Client: The target is the fluoride-specific ion channel FluC from Cyanophyceae: MPASLRSPLAIILGAIPGALARYYATIFLAGLFGNDLPYATFLINFSGCVGMGLVVTLATQPALMSPDLRLLLAVGFLGSYTTFSTYALEVTSLWRMGQLGQGVLYGLGSLGIGTIGVLLGSLIARRLTI

The starting nanobody is: EVQLVESGGGLVQPGGSLRLSCAASGFNFKNYSMSWVRQAPGKGLEWVAVIGGSLGYTDYVDSVKGRFTISRDNAKKSLYLQMNSLRAEDTAVYYCARNLYPYYRGFFLFDVRGQGTLVTVSS

Here is the predicted structure of the unmutated complex.
Amino acid sequence: MPASLRSPLAIILGAIPGALARYYATIFLAGLFGNDLPYATFLINFSGCVGMGLVVTLATQPALMSPDLRLLLAVGFLGSYTTFSTYALEVTSLWRMGQLGQGVLYGLGSLGIGTIGVLLGSLIARRLTI
Amino acid sequence: EVQLVESGGGLVQPGGSLRLSCAASGFNFKNYSMSWVRQAPGKGLEWVAVIGGSLGYTDYVDSVKGRFTISRDNAKKSLYLQMNSLRAEDTAVYYCARNLYPYYRGFFLFDVRGQGTLVTVSS
């Protein structure tokens, strides 16, 4: 395989299942919790942030994670699994529907929980590498 | 099995009124935002209105704002569309749709399962 195609192919291989995982998880979680509030996107983005903390921390050890796998997981999978644009659309949609407090809570709450998710993922990875 | 059964269509003169109904079964009705979509003869589907599950929000396409009112009864698992001041351009088959992908006011993924109900606005 040409070296110029190695990184893009790793990203593509991760992005396909990442996008599909978000799609099916959204439908599944909407069925469980309802789709008036953005529960699905919130849970997807939180779990993705945990995953990112895990991947980035593991990636500091080359024996545990090859450069191709880093791209596949972090850029490919998590890049397509999580979403900022859908989250932003959901905030503005809540505001347009007269749900200002819910939109602010979701917007700021997603930021806070996402950063906690990354820290949690990093902690888990450190525990796994002892 | 998910079922959506539309009713209430008919022939009405311009300026008249009709109330459409949709009976839903086979899913947790209150968890889903619901839409009315319509298909005029020879045209594609057009989103008309949406109502939220438990939050009670509504939205409408600009051409029907002020004339149509969407409502729901979660206890009866029923969706309604009150259509007033009807115009010839409102002539279409109207479908009840479950919004499968949240927060897009039904723009991306409608679950349209029924036969629809024909509304004809004609002199």

Consultant: All structures and effects discussed here come from computation, not experiment.

Client: The first round changes nanobody tyrosine 104 to lysine. The tyrosine, in CDR3, rests against target Thr86 and Leu89. What happens?

Consultant: The replacement is predicted to impair binding. Lysine only grazes Leu89, although nanobody Pro102 and Tyr103 pick up contacts. Its positive charge may be unwelcome near target Arg96. The starting design remains the parent sequence.

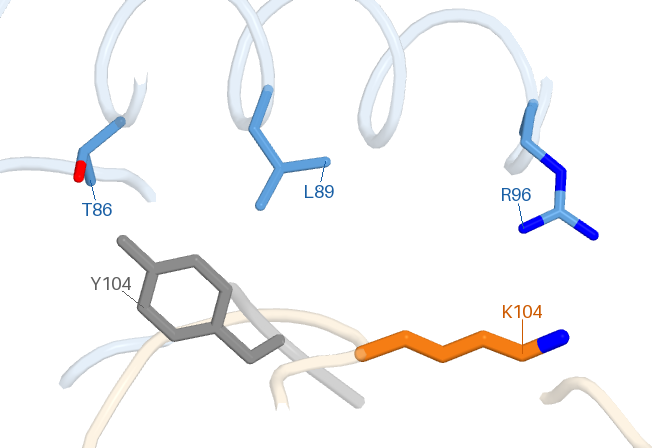
Tyrosine 104 to lysine, with the old side chain gray, the new one orange, and target Thr86, Leu89 and Arg96 blue. In every panel, a dashed line is a polar contact in that particular model; the text goes by what most predictions agree on, which may be fewer bonds.

Client: What about tyrosine 101 to phenylalanine? That CDR3 ring lies against target Tyr23 and Thr26.

Consultant: It is predicted to be neutral and is not kept. Phenylalanine holds on to Thr26 but loses Tyr23, suggesting that neither that contact nor the hydroxyl contributes much in this design.

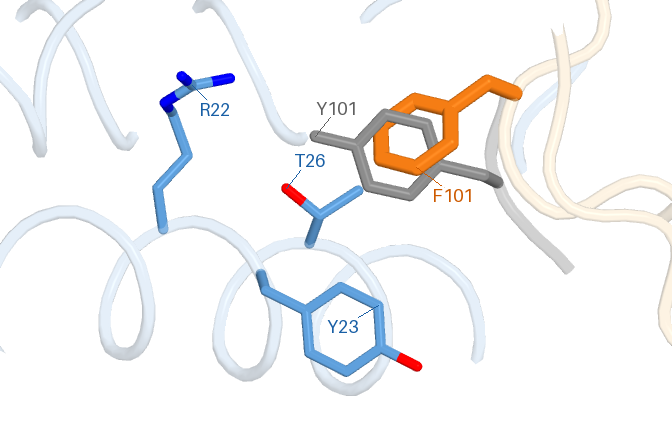
Tyrosine 101 to phenylalanine, with target Arg22, Tyr23 and Thr26.

Client: In CDR1, Ser33 hydrogen bonds with target Asn35. How does serine 33 to glutamate fare?

Consultant: It underperforms in silico and is dropped. The backbone hydrogen bond to Asn35 survives, but the side-chain bond goes, and the new carboxylate sits close to target Asp36. Repulsion between the acids probably outweighs the contacts gained in CDR3.

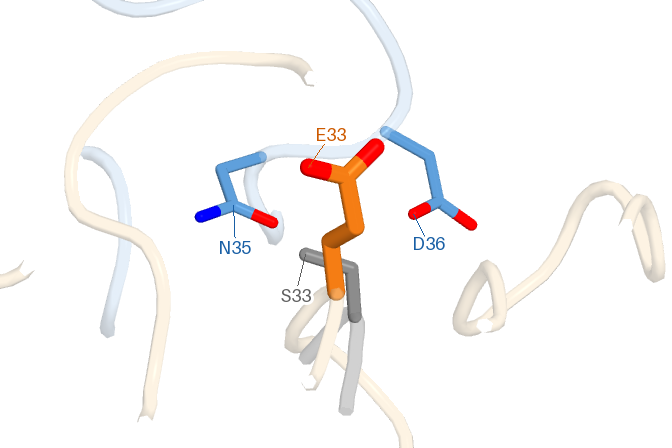
Serine 33 to glutamate, with target Asn35 and Asp36.

Client: Next is asparagine 31 to tyrosine, also in CDR1. The asparagine hydrogen bonds to the target backbone at Gly31, touches Gly34, and pairs backbone to backbone with Asn35.

Consultant: This is inferior by the score, so asparagine stays. Those contacts give way to a backbone bond with target Asp36, while nanobody Tyr32 gains contacts with target Ala30 and Gly34. The bulky ring seems to disturb how CDR1 lines up with the target loop.

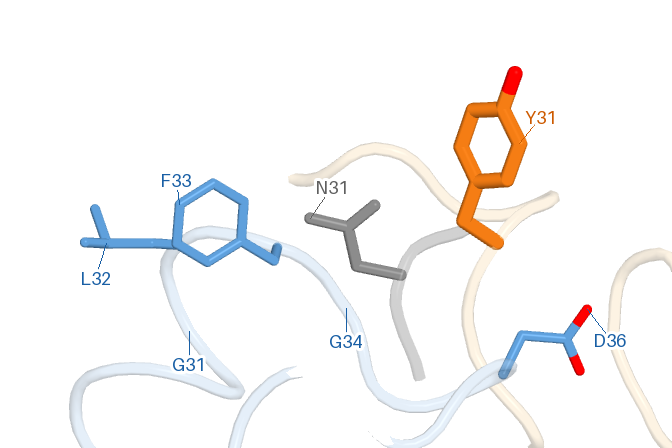
Asparagine 31 to tyrosine, with target Gly31, Gly34 and Asp36.

Client: And glycine 53 to lysine? This CDR2 glycine bonds through its backbone to target Asp36.

Consultant: It is predicted to be strongly deleterious and is discarded. No reliable bound arrangement emerges, so there are no new contacts to interpret. Lysine might look like a partner for the aspartate, but this position may lack room for a side chain or need a backbone shape that favors glycine.

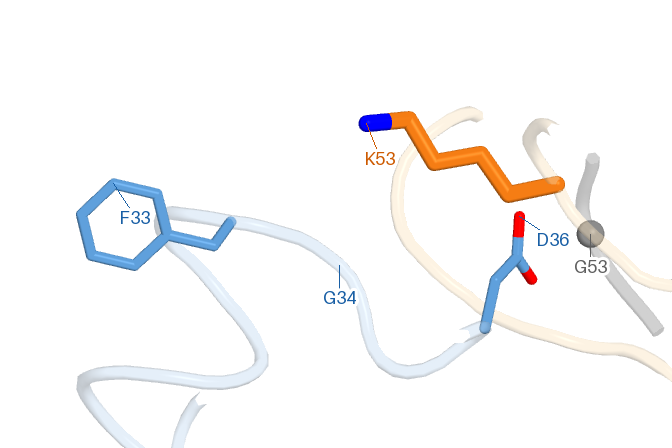
Glycine 53 to lysine, with target Phe33, Gly34 and Asp36.

Client: Nearby, nanobody Leu55 makes a backbone hydrogen bond to target Asp36 and leans on both Asp36 and Leu37. What does leucine 55 to isoleucine do?

Consultant: It ties with the parent sequence by the score, and leucine stays. Isoleucine reproduces the same contacts, so the branching of this hydrophobic side chain appears to matter little.

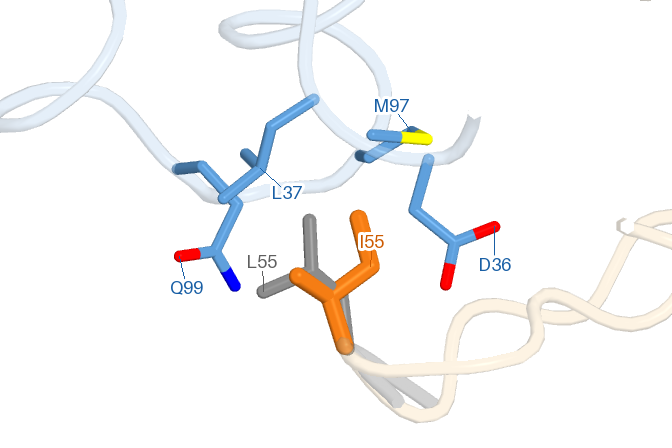
Leucine 55 to isoleucine, with target Asp36, Leu37 and Met97.

Client: The next round takes tyrosine 103 to isoleucine in CDR3. The tyrosine only brushes target Asn35.

Consultant: This is predicted to improve binding and becomes the parent sequence. Isoleucine also hardly reaches Asn35, so its own contacts don't explain the gain. Around it, nanobody Tyr101 now meets target Ile27, Pro102 meets target Ala30, and Tyr104 meets target Asp36. A smaller, branched side chain may let its neighbors settle closer.

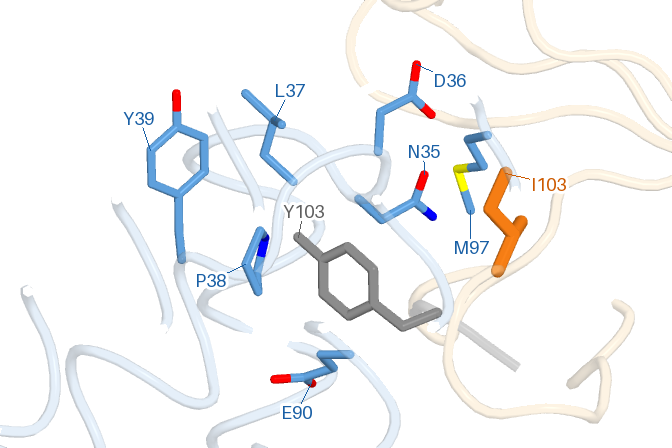
Tyrosine 103 to isoleucine, with target Asn35, Asp36, Glu90 and Met97.

Client: How about asparagine 99 to aspartate? This CDR3 residue has a backbone hydrogen bond to target Asn35.

Consultant: It is predicted to impair binding and is not adopted. That bond persists, but others suffer: nanobody Asn31 loses its bond to target Gly31, Pro102 leaves target Thr26, and Tyr104 leaves target Asp36. Since the shape hardly changes, the likely cause is negative charge near the loop carrying Asp36.

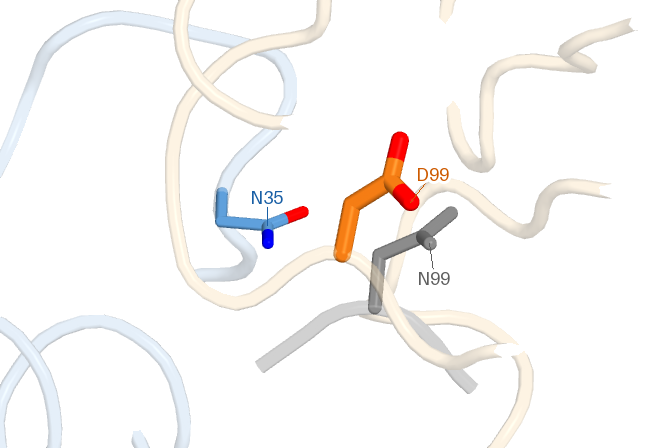
Asparagine 99 to aspartate, with target Asn35.

Client: Then comes proline 102 to asparagine. The proline sits against Thr26 and Ala30 on a target helix.

Consultant: It is far inferior by the score, so the parent sequence stands. The nanobody docks differently, and the asparagine finds no consistent partner. A protruding polar side chain may fit poorly where the compact ring lay against the helix.

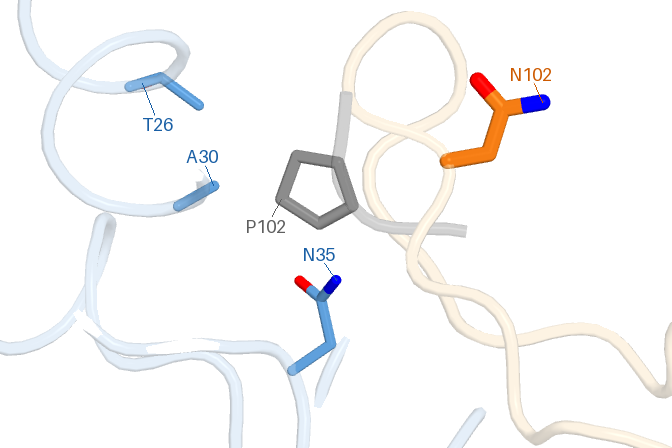
Proline 102 to asparagine, with target Thr26, Ala30 and Asn35.

Client: Back in CDR1, what about tyrosine 32 to phenylalanine? The ring lies on target Gly31.

Consultant: It outperforms the parent sequence in silico and is carried forward with Ile103. Phenylalanine covers target Ala30 as well as Gly31, and the nanobody shifts. Its Asn28 bonds to the backbone of target Gly31, Leu100 reaches target Tyr23, and Tyr101 trades Tyr23 for target Thr86. Contacts with target Leu32 and Leu37 are lost. A ring without a hydroxyl may suit this small nonpolar patch, though the wider shift could also contribute.

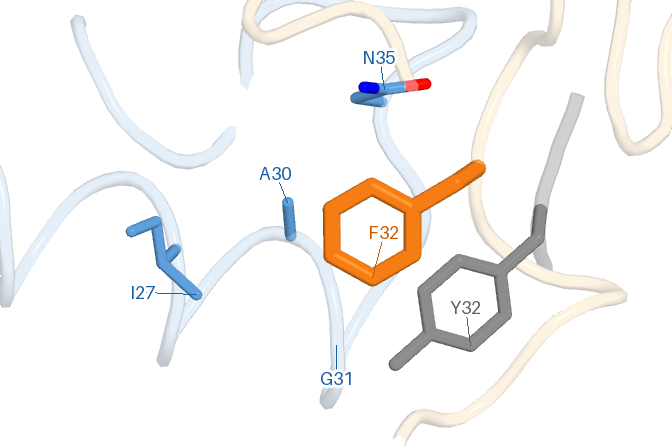
Tyrosine 32 to phenylalanine, with target Ile27, Ala30 and Gly31.

Client: In this parent sequence, nanobody Pro102 rests against target Asp36. What happens with proline 102 to glycine?

Consultant: The replacement is predicted to be beneficial and is kept. Glycine forms a backbone-to-backbone hydrogen bond with target Asn35. Nanobody Ile103 gains target Met97, while Tyr104 loses target Arg96. Unlike proline, glycine has a backbone NH to donate. So does asparagine, which suggests that glycine's small size or flexibility also matters, though the two replacements start from different parent sequences.

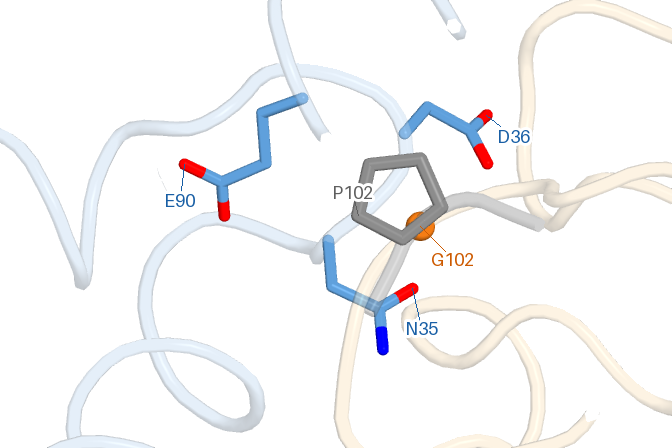
Proline 102 to glycine, with target Asn35, Asp36 and Glu90.

Client: And leucine 100 to threonine? This CDR3 leucine nestles against target Tyr23 and Thr26.

Consultant: It is predicted to impair binding severely, so leucine stays. Threonine only skims those residues, along with target Ile27 and Asn35, and nanobody Asp111 loses its hydrogen bond to Tyr23. The shorter, more polar side chain probably cannot fill the space against the helix.

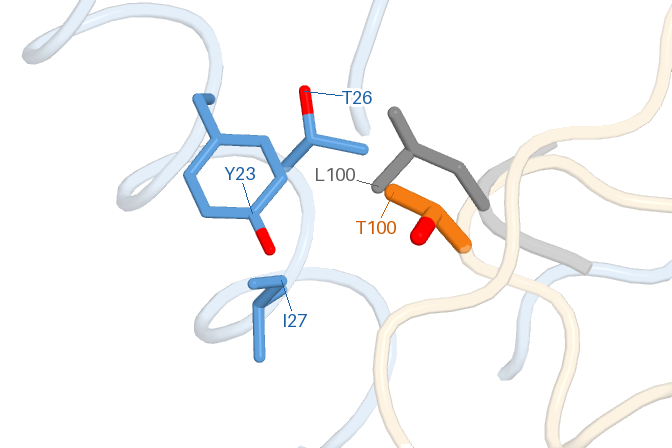
Leucine 100 to threonine, with target Tyr23, Thr26 and Ile27.

Client: What of asparagine 31 to phenylalanine? The asparagine still bonds to the target backbone at Gly31 and Asn35 and touches Gly34.

Consultant: It underperforms in silico and is set aside. The ring contacts target Gly31, Leu32 and Gly34, the Asn35 backbone bond remains, and nanobody Ser33 gains a bond to target Asp36. The hydrogen bond to Gly31 is gone, however, and the added contacts apparently do not make up for it.

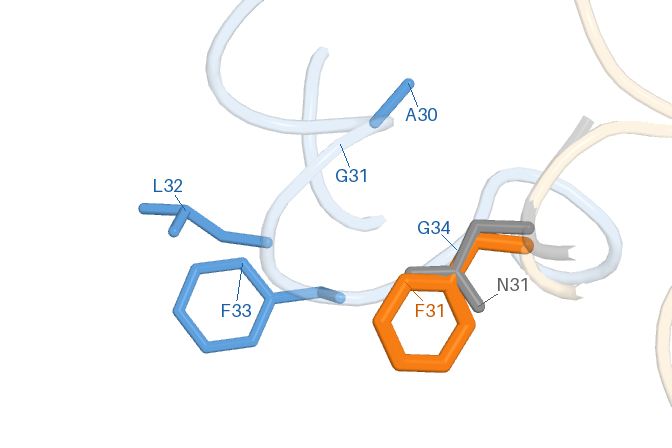
Asparagine 31 to phenylalanine, with target Gly31, Leu32 and Gly34.

Client: Nanobody Tyr104 now lies against target Leu89 and Ser93. How does tyrosine 104 to threonine compare?

Consultant: It is level by the score, and tyrosine is retained. Threonine keeps Leu89 and gives up Ser93. The ring thus looks dispensable, which hints that lysine's earlier penalty comes from its charge or its poor contact with Leu89.

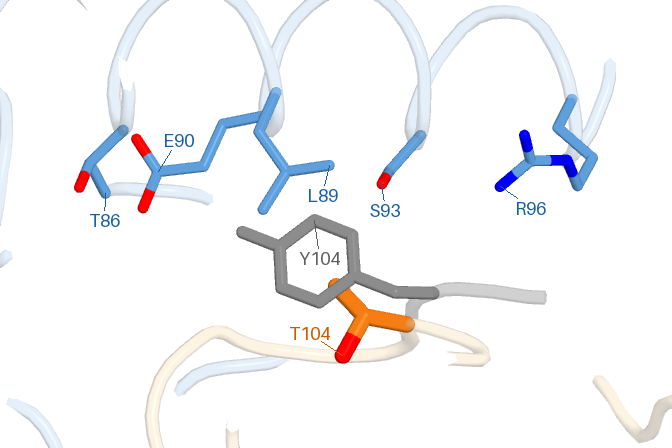
Tyrosine 104 to threonine, with target Leu89, Ser93 and Arg96.

Client: What does asparagine 31 to tyrosine do in the current parent sequence, where asparagine still engages target Gly31, Gly34 and Asn35?

Consultant: It is again predicted to be deleterious and is not kept. This time tyrosine lies against Gly31 and Gly34 and preserves the Asn35 backbone bond. Every aromatic replacement tried here loses the hydrogen bond to Gly31, pointing to the asparagine amide as the useful feature.

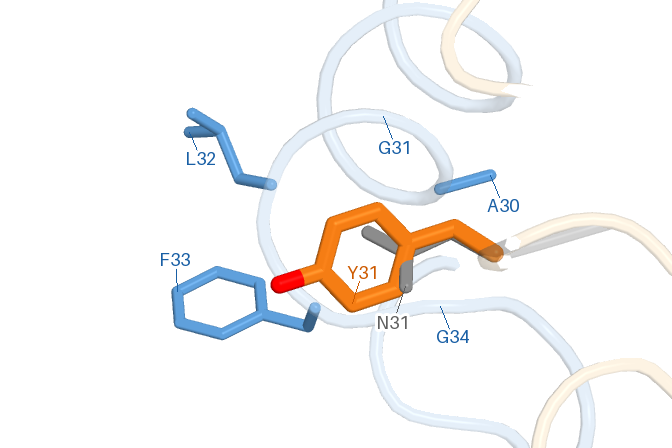
Asparagine 31 to tyrosine, with target Ala30, Gly31 and Gly34.

Client: Which design comes out best overall?

Consultant: It combines tyrosine 103 to isoleucine, tyrosine 32 to phenylalanine and proline 102 to glycine. It is far superior to the start by the score, and its interface is predicted with confidence.

Its sequence is: EVQLVESGGGLVQPGGSLRLSCAASGFNFKNFSMSWVRQAPGKGLEWVAVIGGSLGYTDYVDSVKGRFTISRDNAKKSLYLQMNSLRAEDTAVYYCARNLYGIYRGFFLFDVRGQGTLVTVSS

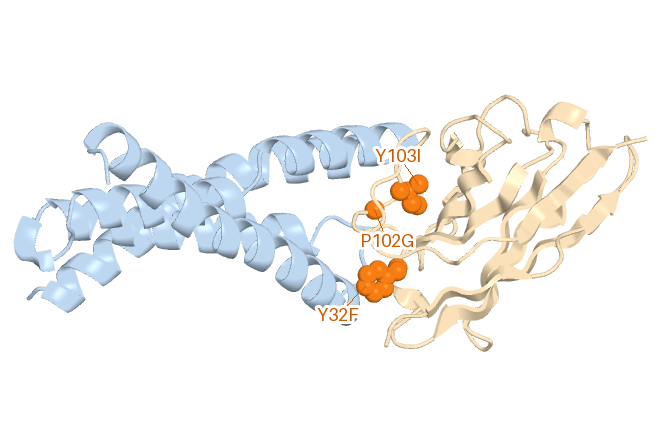
The final complex, with the target pale blue, the nanobody pale orange, and the replacements at 32, 102 and 103 as orange spheres.

Client: So what does this target want from a binder?

Consultant: The predictions favor close hydrogen bonding to the target stretch from Gly31 to Asp36, much of it through the binder's backbone. Nanobody Asn31, Ser33, Asn99 and Gly102 hold target Asn35, while nanobody Gly53, Ser54 and Leu55 hold target Asp36. Small, uncharged residues suit much of this network: an amide at 31 and 99, serine at 33, and glycine at 53 and 102.

Against the target helices, they favor hydrophobic side chains: nanobody Phe32 on target Ala30 and Gly31, Leu100 on target Tyr23 and Thr26, and Ile103 on target Met97. There is some latitude elsewhere in the binder, with isoleucine tolerated at 55, phenylalanine at 101 and threonine at 104.

They argue against acids at binder positions 33 and 99, lysine at 53 and 104, aromatic rings at 31, asparagine at 102, and a short polar side chain at 100.